Designing a minibinder against a DUF86 domain-containing protein

Target, a DUF86 domain-containing protein: MPKNKRDYNLYIADIEECIKSIELYTKDLTFEKFKNNKMAIDAVVRNIEIIGEAANNIPKEIKVKHSEVPWNKIIGMRNKIIHEYFGVDIKIIWKTIQRRIPELKKLINKIKSYR

Starting binder, 80 residues: SEEERLFGFLDRASERFDELAKRRGGRLSEADLKALEEEARRDAARIVGPEELRMILKALARSFRRRAEYLQRVPERQAQ

Modelled complex:
């Protein structure tokens, strides 16, 4: 059942809050410090999982209205992060923080200002 | 390849979570989570060996629980 505008704004706010948390937990870290910081890695992974779940619960109608956001890539980021966090390559998690999170931040800000 | 099968497994495990969460109205019980984990164990065992299986299942179980916890919080916040 599609949710009203107020309900989906809660998911948008959750995504924004997760982005802020990721920025806070990785503030002033180099990759070398990040890869050796289990708590920071766990916190980033947790927030990426929440971003994916929140995005997954935004109504399809809203996702179509904001098609400039790569919703499927955002939702799928969760599985890529699980695979890489499992012990394959922490550098890919780091690249996600450096590239995809700032891009998502811009796109989410556009959605909020549109209303 | 094994990598491709593993990504396919992770995608399907996430879809199974979505399907169950929808049937449960976003409120997954401990029994629901255990059922997802057991299904994932059977599926992943066909792809990876015992040590990698243990590590993947640990990560996936944490993911399922974080997702379930998030979904439970949403209705409470929307009621305010």
């Amino acid at each position: 059942m599609p949710k009203n505008k107020r309900d989906y704004n809660l998911y948008i706010a959750d995504i924004e809050e997760c982005i802020k948390s990721i920025e806070l937990y990785t503030k002033d870290l180099t990759f070398e410090k990040f890869k050796n910081n289990k708590m920071a890695i766990d916190a980033v992974v947790r927030n990426i999982e929440i971003i994916g779940e929140a995005a997954n619960n935004i109504p399809k109608e809203i996702k179509v209205k904001h098609s400039e956001v790569p919703w499927n890539k955002i939702i799928g980021m969760r599985n890529k992060i699980i695979h890489e966090y499992f012990g394959v390559d922490i550098k890919i998690i780091w690249k996600t923080i450096q590239r995809r999170i700032p891009e998502l931040k811009k796109l989410i800000n556009k959605i909020k200002s549109y209303r | 390849s094994e990598e491709e099968r593993l990504f396919g497994f992770l995608d399907r495990a996430s879809e199974r979570f979505d399907e169950l969460a929808k049937r449960r109205g976003g409120r997954l019980s401990e029994a629901d989570l255990k059922a997802l984990e057991e299904e994932a164990r059977r599926d992943a065992a066909r792809i990876v060996g015992p040590e990698e299986l243990r590590m993947i299942l640990k990560a996936l179980a944490r993911s399922f629980r974080r997702r379930a916890e998030y979904l439970q919080r949403v209705p409470e916040r929307q009621a305010q």

The site lay almost entirely on target helices. The binder's first helix ran past target N56, N79 and H83. Its third helix stretched from target F86, across a charged patch formed by R46, E49, E53 and R78, to L10, Y11 and D14. All structures and outcomes here came from computation, and none was measured in an experiment. Each variant was made from the working design, meaning the best design up to that point, and compared with it.

1. Y70I replaced a third-helix tyrosine that lay against target Y11, D14, I50, E53 and A54 and hydrogen-bonded to D14. Predicted binding was far weaker, and the edit was dropped. The binder could no longer be placed reliably on the target. Isoleucine is shorter and has no hydroxyl, so it probably could neither cover that surface nor bond to D14.

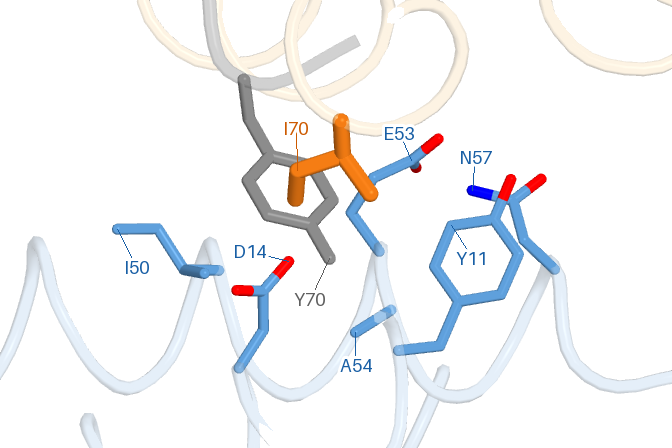
Y70I with target Y11, D14, I50, E53, A54 and N57, showing the old side chain in gray, the new one in orange and target residues in blue. These views use one predicted model apiece and draw its polar contacts as dashes; the discussion ignores those that don't recur across predictions.

2. R24K exchanged one positive side chain for another at a first-helix position with no lasting target contact. Predicted binding was essentially unchanged, so R24 stayed. The lysine also remained clear of the target, and binder Q78 lost its contact with target L10 at no evident cost.

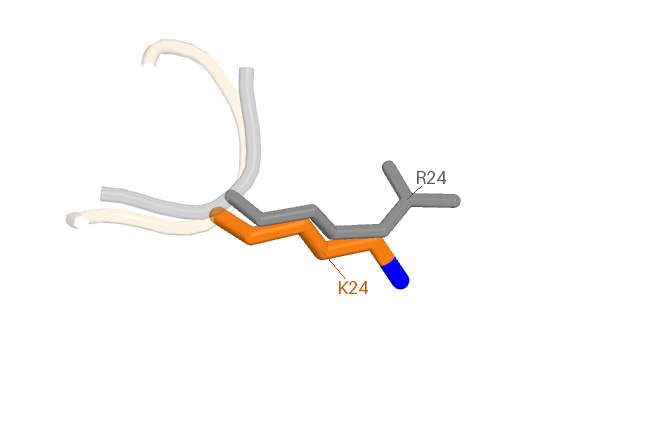
R24K, with no target residue near enough to draw.

3. Y70Q put glutamine in place of the tyrosine that bonded to target D14 and covered the surface around I50 and A54. The variant was predicted to bind far more weakly and was discarded. No dependable bound arrangement emerged. Since neither a hydrophobic nor a polar replacement served, the position probably needed tyrosine's broad ring, perhaps together with its hydroxyl.

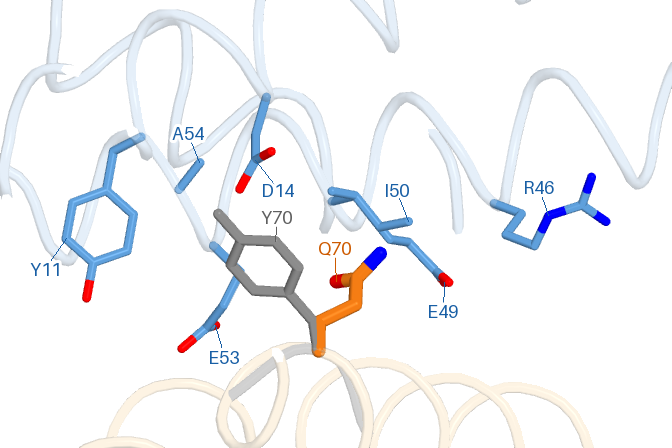
Y70Q overlaid on the earlier pose, with target Y11, D14, R46, E49, I50, E53 and A54.

4. R66W changed a third-helix arginine that rested against target R46 and formed a salt bridge with E49. The predicted effect was positive, and the edit entered the working design. The tryptophan lay across target V45, R46 and E49, while binder R62 gained a salt bridge to target D42 and contact with Y85. Binder E52 and Q78 lost their contacts with target F86 and D7, respectively. A neutral ring may have suited the neighborhood of R46 better than another positive charge, and the R62 contacts may also have helped.

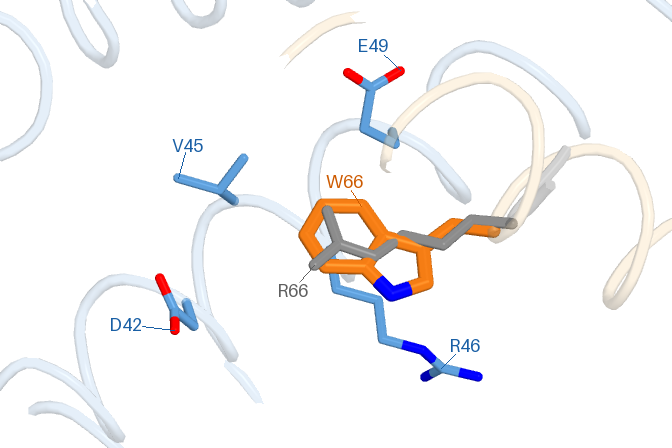
R66W with target D42, V45, R46 and E49.

5. A59F enlarged a third-helix alanine that only grazed target I82 and Y85. Predicted binding became much weaker, and A59 was retained. The variant had no reliable placement on the target. The alanine's light contact probably reflected a narrow gap between the proteins, with too little room for a phenyl ring.

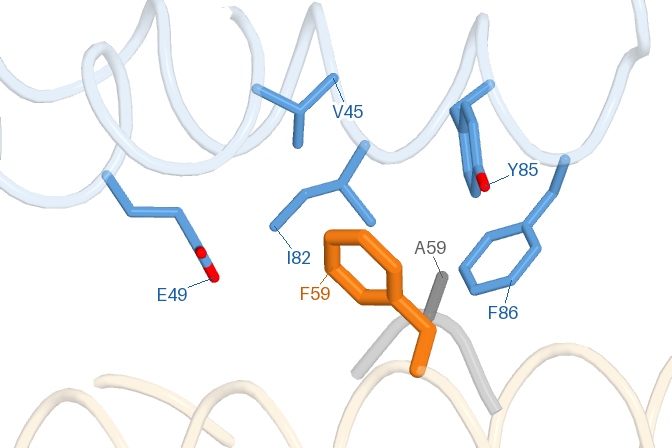
A59F with target V45, E49, I82, Y85 and F86.

6. F7E put a negative charge on the first helix, where phenylalanine had leaned on target K80 and H83. The predicted effect was neutral, and the edit was not kept. The glutamate only brushed H83, while binder Q78 gained a hydrogen bond to target D7. Either the ring contributed little or the new bond offset its loss.

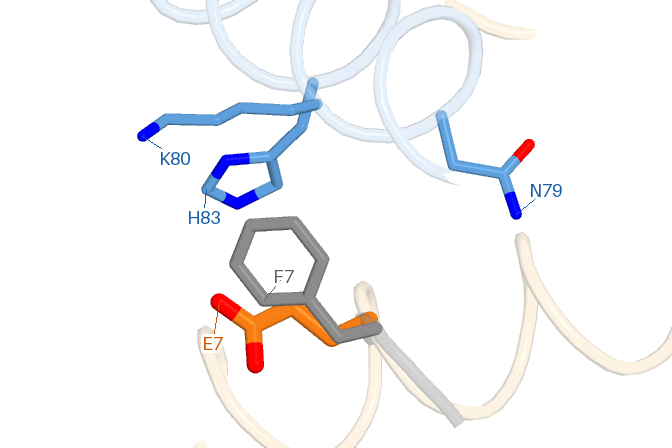
F7E beside target N79, K80 and H83.

7. R67E reversed the charge of a third-helix arginine that lay against target E53 and formed a salt bridge with it, but also sat near the positive target R78. The predicted effect was strongly negative, so R67 stayed. The complex could not be modelled with confidence. Glutamate probably turned attraction to E53 into repulsion, which outweighed any benefit near R78.

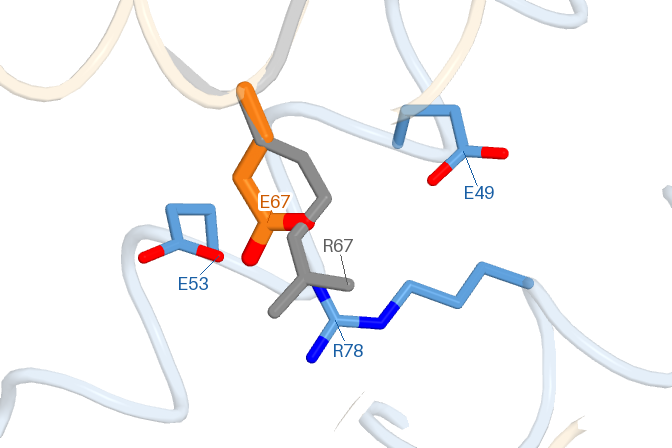
R67E overlaid on the earlier pose, with target E49, E53 and R78.

8. D11E lengthened a first-helix aspartate that hydrogen-bonded to target N79. The variant was predicted to bind about as tightly as the working design and was set aside. The glutamate kept only a glancing contact with N79, which suggested that the hydrogen bond mattered little.

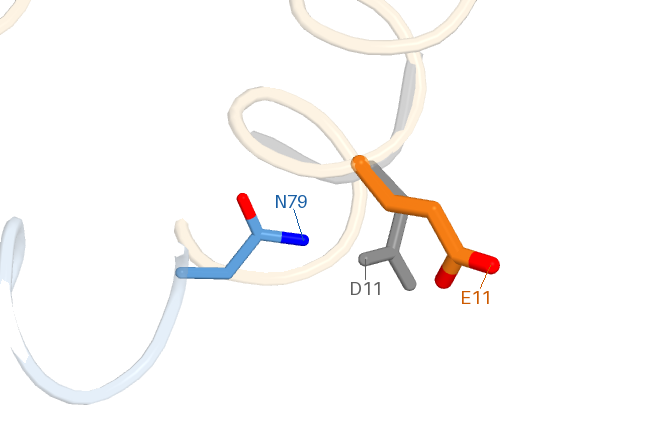
D11E beside target N79.

9. E52R reversed a charge near the start of the third helix, where the glutamate no longer held a consistent target contact. Predicted binding was stronger, and the edit joined R66W in the working design. The arginine only skimmed target H83, but binder E3 gained a hydrogen bond to that histidine. The benefit may have come from this bond or from longer-range electrostatics, since the arginine's own contact explained little.

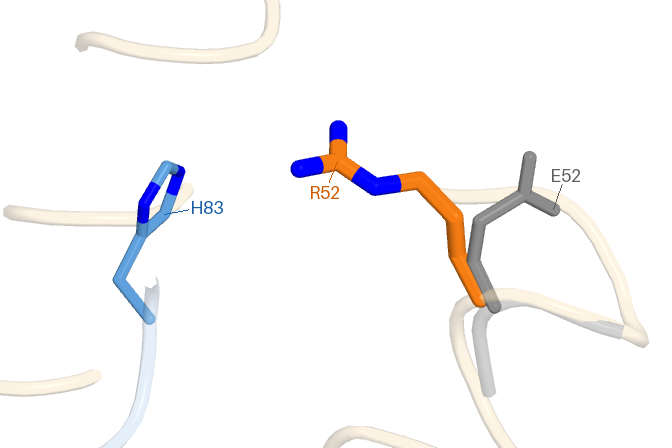
E52R beside target H83.

10. S63A removed the hydroxyl of a third-helix serine that hydrogen-bonded to target E49. Predicted binding held level, and S63 remained. The alanine sat against E49, and binder A59 gained contact with target Y85. Closer packing may have made up for the missing bond.

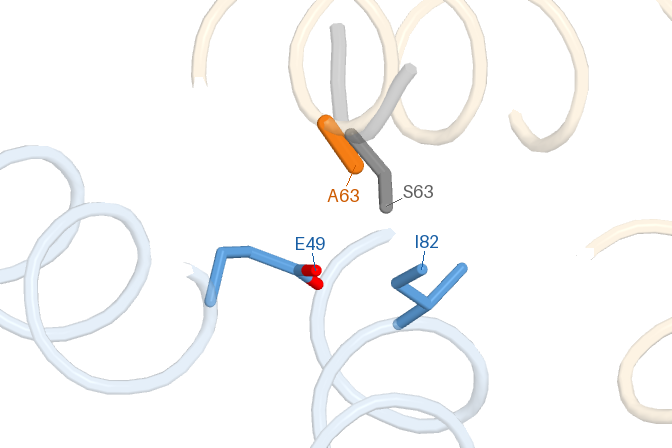
S63A with target E49 and I82.

11. D11E was tried again, now alongside R52, with the aspartate still hydrogen-bonded to target N79. Once more the predicted effect was neutral, and D11 stayed. The longer side chain again gave up the bond for a faint contact, supporting the view that this interaction was dispensable.

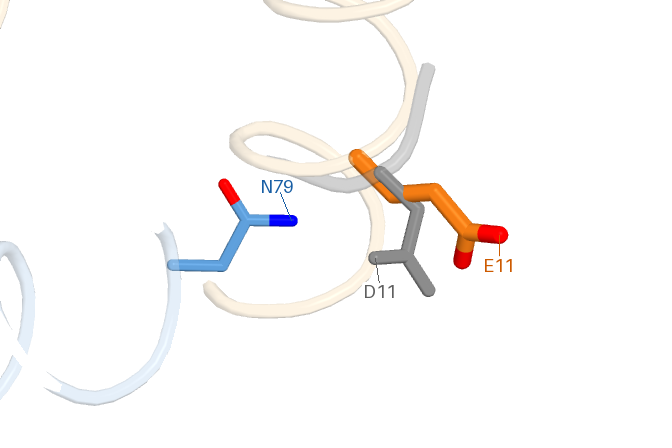
D11E with target N79.

12. W66Y put a smaller aromatic ring where tryptophan covered target V45, R46 and E49. Predicted binding was about the same, so W66 was kept. The tyrosine held R46 and E49 but not V45, while binder S63 and Q78 gained contacts with target I82 and L10, respectively. An aromatic face against R46 and E49 seemed to be the useful feature that both residues shared.

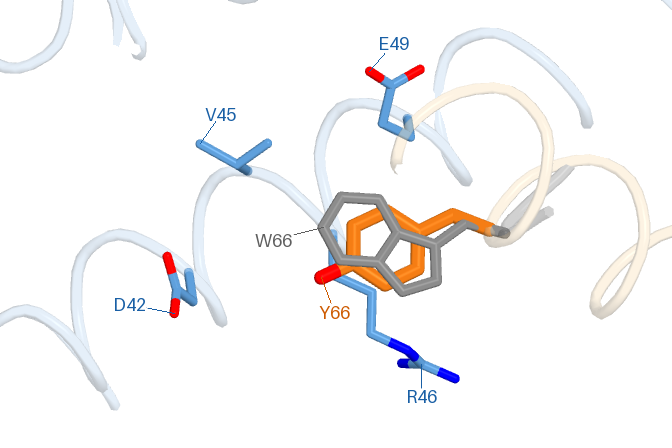
W66Y with target D42, V45, R46 and E49.

13. S14N introduced an amide on the first helix, where serine had made only marginal contact with target R78 and N79. There was no clear change in predicted binding, and the edit was left out. The asparagine hydrogen-bonded to N79, binder F7 also met N79, and binder Q78 reached target L10. The new bond may have done little more than replace bonds to water.

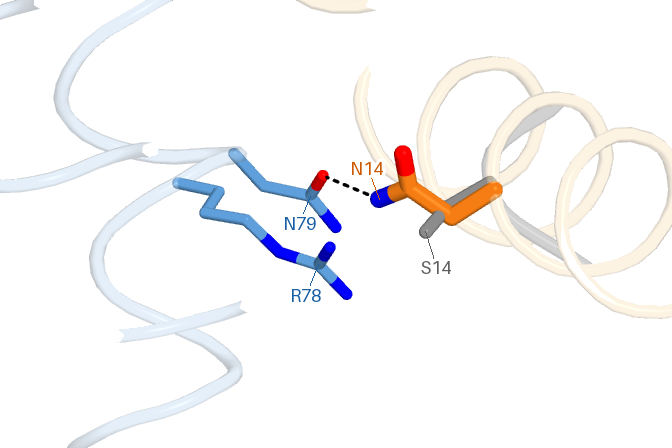
S14N beside target R78 and N79.

14. P75L replaced a proline late in the third helix that had no persistent contact with the target. The variant was predicted to bind more tightly and became the working design. The leucine did not engage the target either, so contacts did not explain the gain. Proline lacks the backbone hydrogen used in helical bonding, and removing it may have steadied the segment carrying binder Y70, V74 and R77.

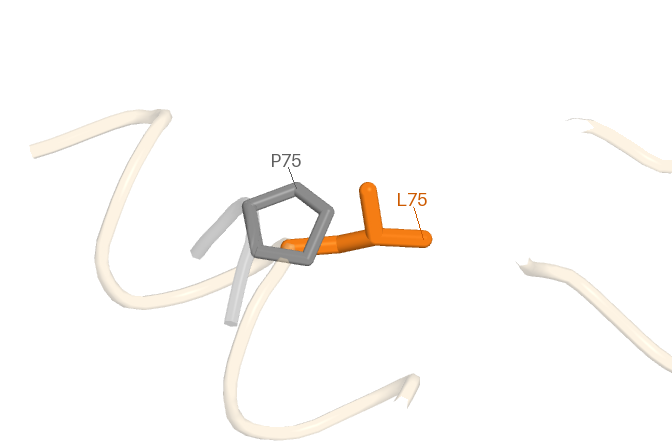
P75L, with no target residue within drawing distance.

15. A45P placed a proline in the second helix, at an alanine with no regular target contact. Predicted binding hardly moved, and A45 stayed. The proline also lay off the interface. Binder L10 gained contact with target I82, binder R52 hydrogen-bonded to target H83, and binder K58 took over from I56 against target F86. These shifts apparently balanced out.

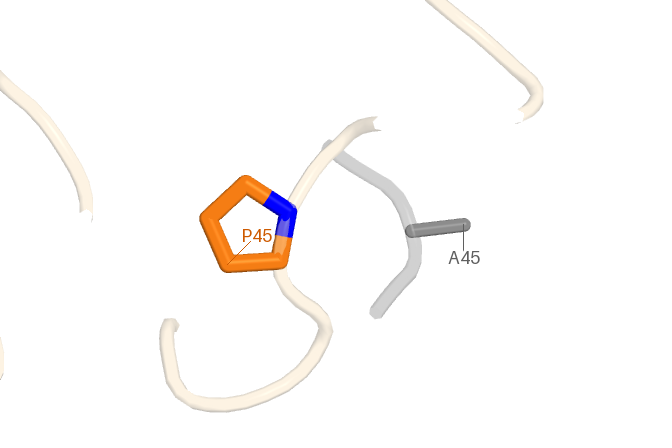
A45P, with the old binder overlaid on the new pose and no target residue near enough to draw.

16. F7R substituted a positive side chain for the phenylalanine resting on target H83. The variant was predicted to bind about equally well and was not adopted. The arginine made only slight contact with H83, and binder A59 replaced R62 in packing against target Y85. Tolerance of either charge suggested that binder position 7 was peripheral.

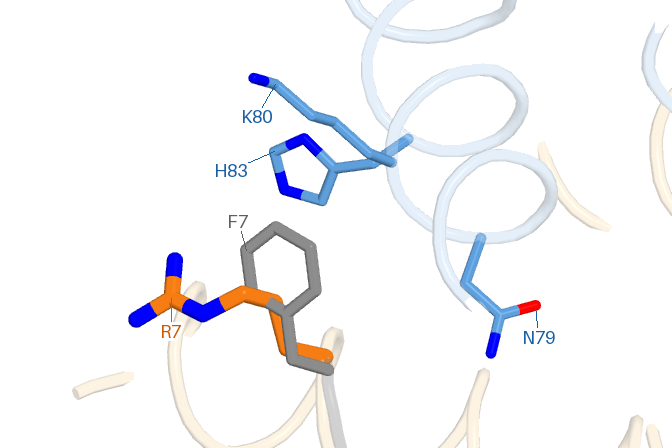
F7R beside target N79, K80 and H83.

17. F7E was repeated on the design carrying R52 and L75, where the phenylalanine lay against target H83. Predicted binding was again unchanged, and F7 remained. The glutamate just reached H83, and binder L10 gained contact with target I82. The Q78 bond seen in variant 6 did not recur, so a small contribution from the ring was the simpler explanation.

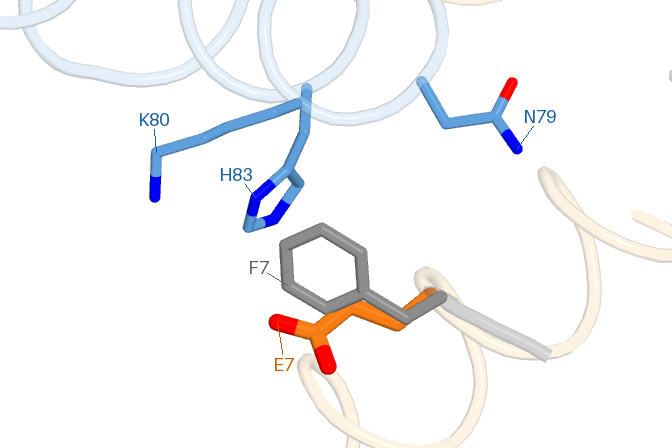
F7E with target N79, K80 and H83.

The best design overall carried R66W, E52R and P75L. It was predicted to bind far more tightly than the starting binder, and its interface was modelled with confidence.

Final sequence: SEEERLFGFLDRASERFDELAKRRGGRLSEADLKALEEEARRDAARIVGPERLRMILKALARSFRWRAEYLQRVLERQAQ

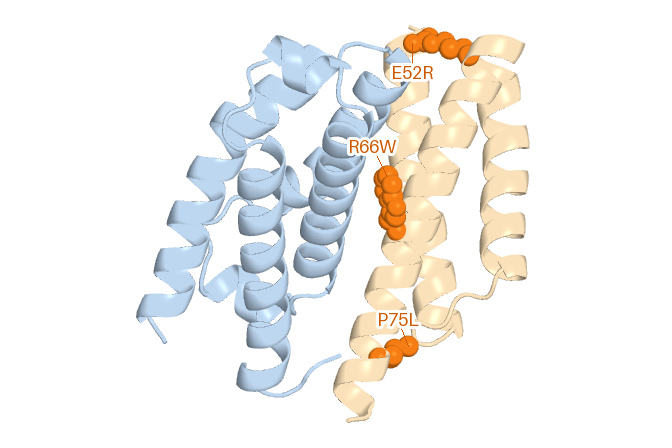
The whole final complex, with the target in pale blue, the binder in pale orange and the side chains that differ from the start as orange spheres.

The predictions favored an interface carried by the binder's third helix. They called for tyrosine at position 70, bonded to target D14 and lying over I50, E53 and A54, and for arginine at 67, paired with target E53. At binder position 66 they favored an aromatic ring against target R46 and E49, with tryptophan and tyrosine about equal, and at 59 a small residue facing target I82 and Y85. Binder R62 and R77 formed salt bridges with target D42 and D14, and binder M55 and I56 covered target F86, although these positions were never edited.

Away from the main contacts, the predictions preferred arginine to glutamate at binder position 52 and leucine to proline at 75. They were largely indifferent to the edits tried at 7, 11, 14 and 63, even when a hydrogen bond was gained or lost. The changes to avoid, each predicted to weaken binding greatly, were a smaller nonaromatic residue at 70, a negative charge at 67 and a bulky ring at 59.